The target is a bacterial dTDP-4-dehydrorhamnose 3,5-epimerase: MKFIETPLKDVYILEPAVFGDQRGFFMETWNREKFREAGFDLDFVQDNHSRSARGILRGLHFQMEHTQGKLVRVTSGEVFDVAVDLRQSSPTLGQWFGVSLSAENQRMLWVPPGFAHGFYVTSEYADFLYKCTDSYHPASEQTLAWDDPTVGIEWPVPAGETPQLSAKDGEGHNWESCPRFD

The starting binder is a nanobody: EVQLVESGGGLVQPGGSLRLSCAASGFTISDYVMSWVRQAPGKGLEWIGRILTSGKTIYNPSLKSLVTISRDNSKNTLYLQMNSLRAEDTATYYCARGFGGYRYDDDKTKLGMAYWGQGTTVTVSS

Predicted structure:
Amino acid sequence: MKFIETPLKDVYILEPAVFGDQRGFFMETWNREKFREAGFDLDFVQDNHSRSARGILRGLHFQMEHTQGKLVRVTSGEVFDVAVDLRQSSPTLGQWFGVSLSAENQRMLWVPPGFAHGFYVTSEYADFLYKCTDSYHPASEQTLAWDDPTVGIEWPVPAGETPQLSAKDGEGHNWESCPRFD
Amino acid sequence: EVQLVESGGGLVQPGGSLRLSCAASGFTISDYVMSWVRQAPGKGLEWIGRILTSGKTIYNPSLKSLVTISRDNSKNTLYLQMNSLRAEDTATYYCARGFGGYRYDDDKTKLGMAYWGQGTTVTVSS
């Protein structure tokens, strides 16, 4: 497992060791002790799986209480995955990091507590799987607007197209009103 | 297509001044927060400052006395005025739309900056 630093402190790209032959492949996507040895002492309590069609955008989500870290990957298809730093004292407050996650690249992203998270589906469909360090808590879930011009996320939306979002995700906070973590 | 083109870099003596320009196309700069960032050789990225849509400027405290950010909306151009330059101000200077963002491409050796120009290089040397 390679742990690759990003410009957003504590956000990591993870690349599993993949063992393969003519029959297929095997990869270890989570191992508590190996992660702990790398400096990640994590306890996951919930796993989620979603499937979304091309042009769907979900996010940017965060929970002010029961704050989640997320280990995310794609098992079929491809998404553009984004984390936005919401930590008030961070030197990268309000900056974003984006990466393509796909079945083909087998890449994972660690999004720690204190970040807003979302993705945009670039394949016909994508199966998005993630492990959470705290449970889904809808009463504390908040949304940062995907298209906020202050954060300025560059989504790979084709010319002339518009992402499809839930009503909730289409009504996210602008940067000025978005809660931040201490 | 969104494009940002920095210019005005070059060789300058210590104590000198320089004004950098960032010409924007494909969007209206007054509709977005615009940022200046720099990268010294062998160092990470350091934010310099931002100009908000209101025109208010916010600076990195360590650089505040050295820099001034302004914009000319009629030319769709962002400016960075730098004064009393020192050798440690040698860097490539970038402008960015928004707070700035990063994307990781499939080439592991490249970390692309989203809505960033190619930069303009400033060398402070005798």

The site centres on the target's strand from Gly94 to Val99, with nearby residues including Pro7, Phe80, Pro91, Thr150 and Glu154. Numbering runs sequentially along each chain and follows no antibody scheme. All structures and binding outcomes here are computed, not measured.

What does glutamine in place of Gly101, in the binder's CDR3, do? Predicted affinity decreases. Glutamine adds a long polar side chain and restricts the backbone, but neither the start nor the variant is placed reliably on the target, so contacts cannot explain the loss.

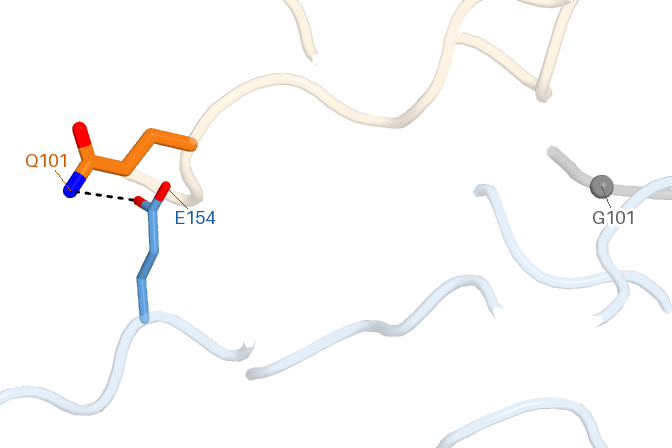
Glutamine in place of Gly101 near target Glu154, with the old binder laid onto the new pose (old side chain gray, new orange, target blue). The close-ups each come from a single predicted structure, whose polar contacts are dashed; the discussion ignores those that don't recur across predictions.

How does valine in place of Gly101 compare with the start? It ranks worse. The pose is again uncertain, but a branched hydrophobic side chain evidently helps no more than a polar one.

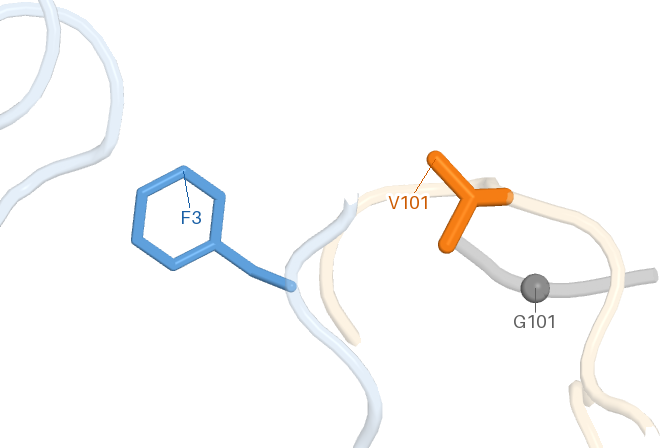
Valine in place of Gly101 near target Phe3, with the old binder laid onto the new pose.

And alanine in place of Gly101? The predicted effect is negative, still without a dependable pose. Since even a methyl group costs something, the loop may need glycine's flexibility or tiny size. The start remains the running best.

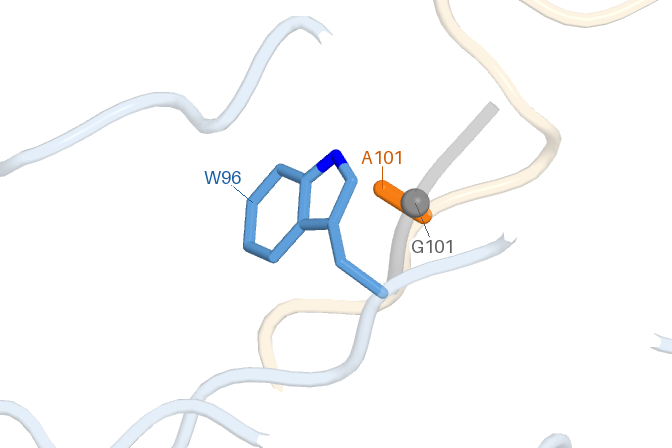
Alanine in place of Gly101, with target Trp96.

What happens with asparagine in place of Ile58, in CDR2? Predicted affinity increases greatly, and the change is carried forward. The binder now adopts a well-defined pose, yet Asn58 makes no consistent contact with the target. A small polar side chain may suit this surface better than a hydrophobic one, but its contacts do not explain the gain.

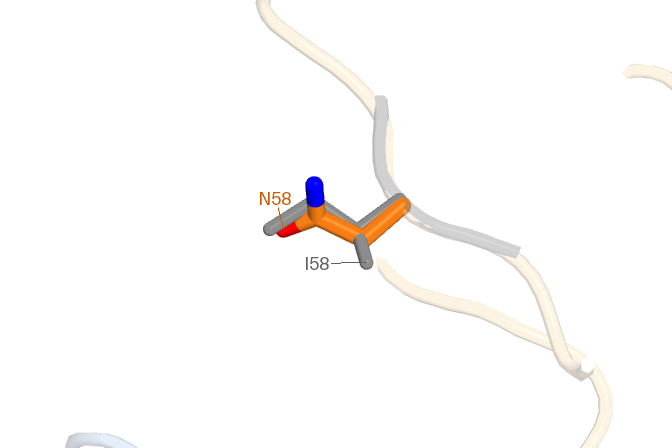
Asparagine in place of Ile58, with the old binder laid onto the new pose.

How does this running best respond to phenylalanine in place of the binder's Gly98, in CDR3? The modelled interaction gets much weaker. The glycine just grazes target Pro149 and Thr150, and with phenylalanine the pose becomes uncertain. There is probably no room for a ring, and glycine stays.

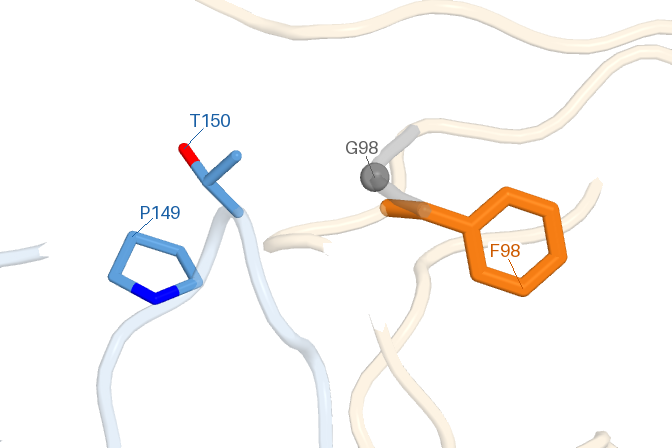
Phenylalanine in place of binder Gly98 near target Pro149 and Thr150, with the variant laid onto the earlier pose.

What about phenylalanine in place of Tyr32, in CDR1? The ranking is essentially unchanged. Either ring rests against target Pro149, which suggests that the hydroxyl contributes little. The running best keeps tyrosine.

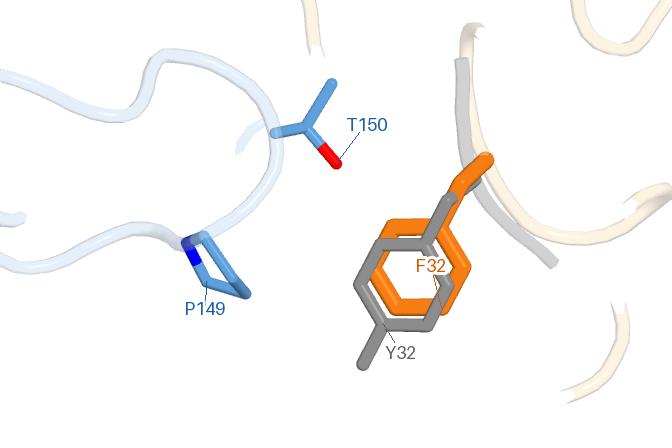
Phenylalanine in place of Tyr32, with target Pro149 and Thr150.

What follows from leucine in place of Tyr102, in CDR3? Predicted affinity decreases sharply. Tyrosine lies against target Pro7 while its backbone hydrogen-bonds to the backbone of target Trp96 and Gly98, much as neighbouring strands pair. With leucine, no reliable pose remains. The flat ring may hold this segment in position in a way that hydrophobicity alone cannot.

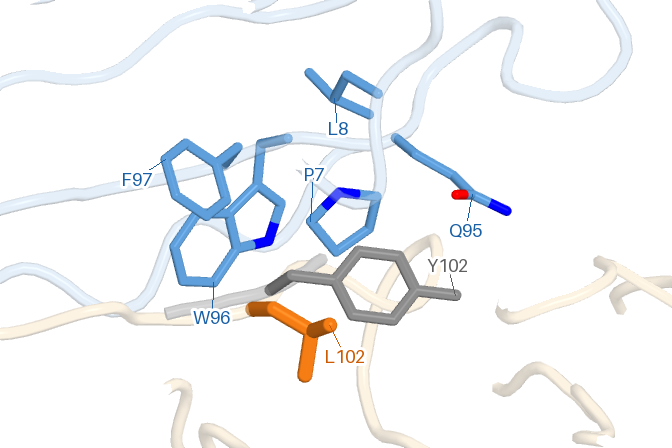
Leucine in place of Tyr102, with target Pro7, Leu8, Gln95, Trp96 and Phe97.

How does a trial of valine in place of Arg103, the adjacent CDR3 residue, turn out? It ranks worse. Arginine leans on target Phe80 and hydrogen-bonds to the backbone of target Glu154. Valine keeps the Phe80 contact and adds target Trp96, while binder Phe99 and Tyr102 gain contacts with target Val151 and Leu8, respectively. The extra packing apparently fails to repay the lost hydrogen bond, so arginine stays.

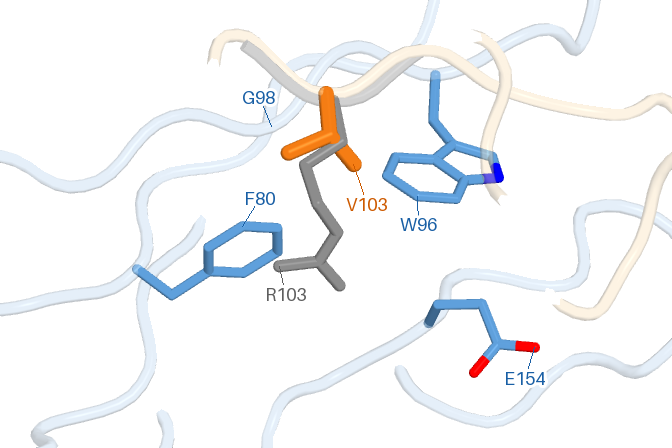
Valine in place of Arg103, with target Phe80, Trp96, Gly98 and Glu154.

What does isoleucine in place of Tyr102 do? The predicted effect is strongly negative. Tyrosine's contact with target Pro7 and its backbone pairing give way to an uncertain pose. Two differently branched aliphatic residues fare alike, which points to a need for tyrosine's shape or reach.

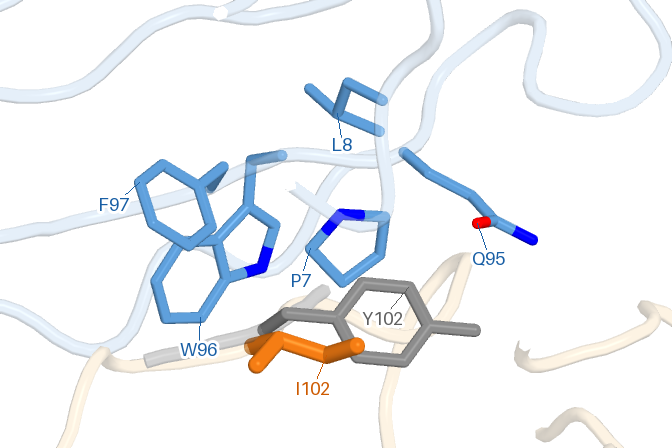
Isoleucine in place of Tyr102, with target Pro7, Leu8, Gln95, Trp96 and Phe97.

With Asn58 present, how does leucine in place of Gly101 fare? It ranks far worse than the running best. Glycine only brushes target Trp96, and the leucine variant cannot be placed with confidence. As with glutamine, valine and alanine, a side chain here may crowd or distort the loop just before Tyr102.

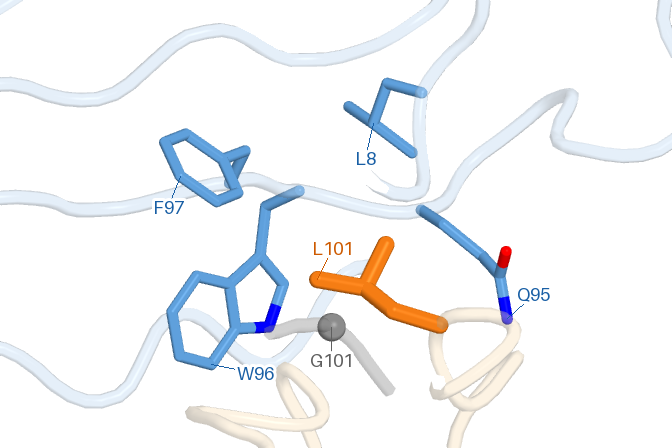
Leucine in place of Gly101 near target Leu8, Gln95, Trp96 and Phe97, with the variant laid onto the earlier pose.

What is the effect of asparagine in place of Arg50, in CDR2? The modelled interaction gets stronger, making this the running best. Arginine has only glancing contact with target Pro91, Leu93 and Gln95. Asn50 has no lasting contact of its own, but binder Asn58 now settles against target Pro91. Removing a long, charged side chain with no clear partner plausibly lets this face fit more closely.

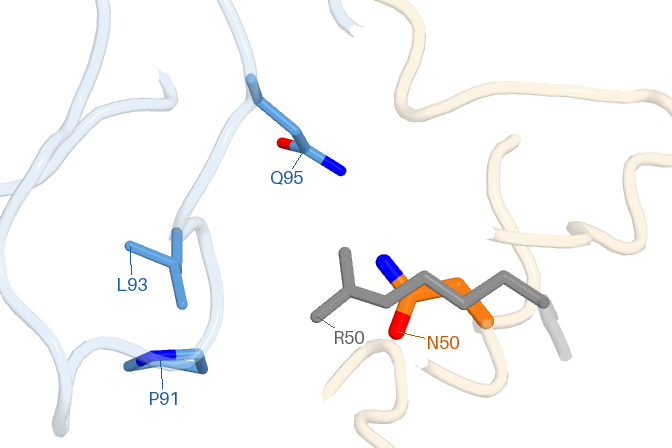
Asparagine in place of Arg50, with target Pro91, Leu93 and Gln95.

What happens with valine in place of Gly112, further along CDR3? Predicted affinity increases, and the change is kept. Glycine scarcely reaches target Glu154, whereas valine packs against both that residue and target Trp96. A compact hydrophobic side chain seems to fill space that glycine leaves empty.

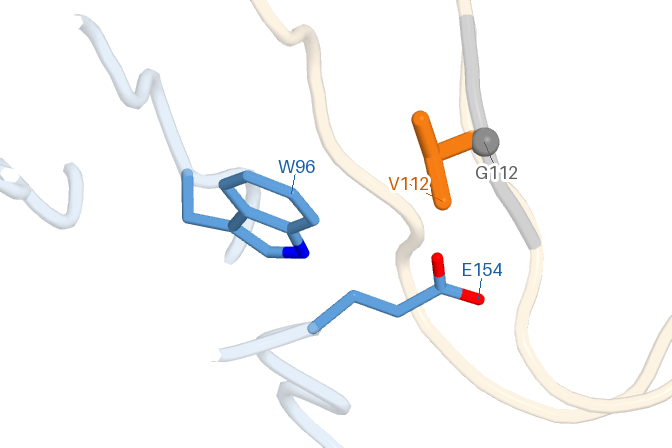
Valine in place of Gly112, with target Trp96 and Glu154.

On that design, how does arginine in place of Tyr102 rank? Far worse. In the running best, tyrosine contacts target Phe97 as well as Pro7. Arginine preserves the Pro7 contact and the backbone hydrogen bonds but loses Phe97, and binder Asn58 comes away from target Pro91. Together with the leucine and isoleucine trials, this suggests that the aromatic side chain matters beyond the backbone pairing.

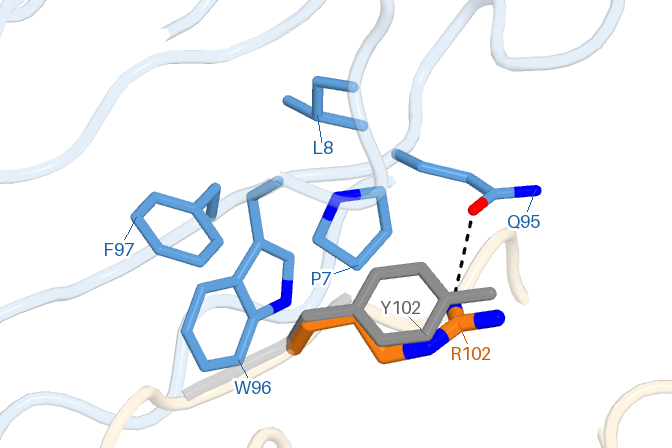
Arginine in place of Tyr102, with target Pro7, Leu8, Gln95, Trp96 and Phe97.

What does tryptophan in place of Phe99, in CDR3, bring? Predicted affinity decreases greatly. Phenylalanine nestles among target Leu93, Gly94, Gln95, Thr150 and Trp175, with a backbone hydrogen bond to Thr150. Tryptophan retains all of this and adds target Val151, but binder Asn58 loses target Pro91. The larger ring may shift the binder out of its fit, although the contacts only partly explain so large a drop.

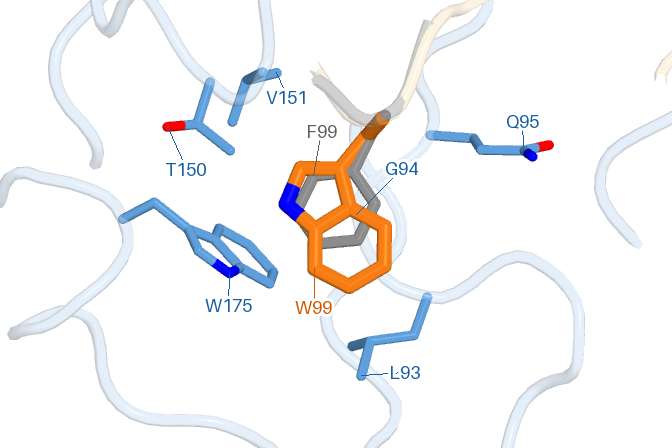
Tryptophan in place of Phe99, with target Leu93, Gly94, Gln95, Thr150, Val151 and Trp175.

How about valine in place of Thr109, also in CDR3? The predicted effect is roughly neutral. These similarly shaped side chains both sit against target Pro7, so shape probably counts for more than the hydroxyl. Threonine stays.

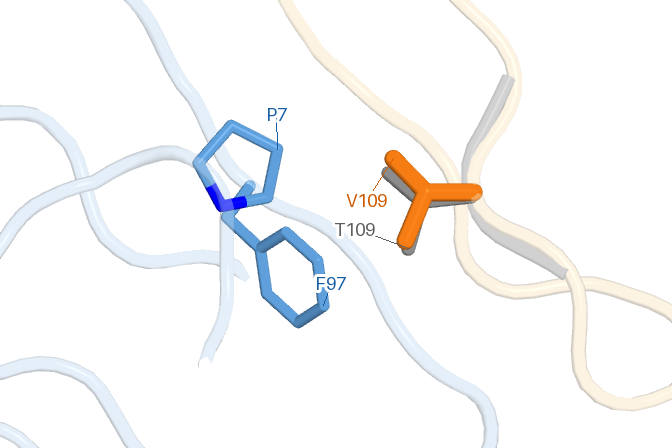
Valine in place of Thr109, with target Pro7 and Phe97.

The best design overall ranks far better than the start and has a confidently predicted interface. It carries asparagine in place of Arg50, asparagine in place of Ile58 and valine in place of Gly112.

Its sequence is: EVQLVESGGGLVQPGGSLRLSCAASGFTISDYVMSWVRQAPGKGLEWIGNILTSGKTNYNPSLKSLVTISRDNSKNTLYLQMNSLRAEDTATYYCARGFGGYRYDDDKTKLVMAYWGQGTTVTVSS

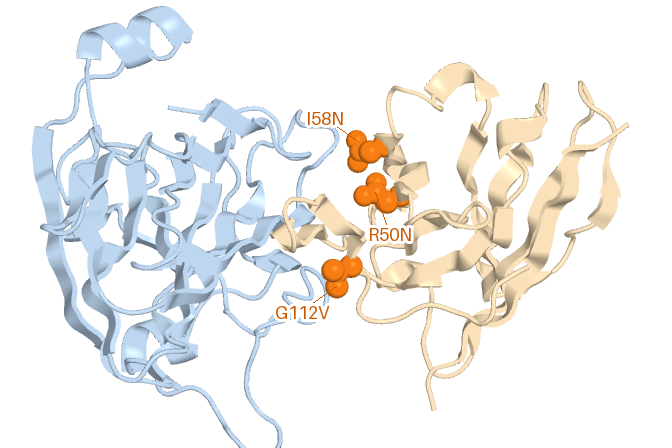
The whole final complex, with the target pale blue, the binder pale orange and the side chains that differ from the start as orange spheres.

The predictions favor a CDR3 that pairs with the target's strand, using the backbone of binder Gly100, Tyr102 and Tyr104 to hydrogen-bond with target Trp96 and Gly98. Along that loop, they favor phenylalanine at 99 beside target Leu93 and Trp175, tyrosine at 102 against target Pro7 and Phe97, arginine at 103 reaching the backbone of target Glu154, and valine at 112 against target Trp96. In CDR2, they prefer small, polar asparagine at both 50 and 58.

Other modelled contacts go untested. Binder Tyr104 packs against target Ile13, Phe97, Val99 and Arg107, while binder Val33 and Trp47 meet target Thr150 and Gln95, respectively. Binder Asp107 forms a salt bridge with target Arg107 but also lies near the like charge of target Glu15.

The hydroxyls at binder positions 32 and 109 appear dispensable. What the predictions disfavor in the binder is bulk at Gly98, even a small side chain at Gly101, a larger ring at 99, an aliphatic or positively charged residue at 102, and trading the hydrogen bond at 103 for more hydrophobic contact.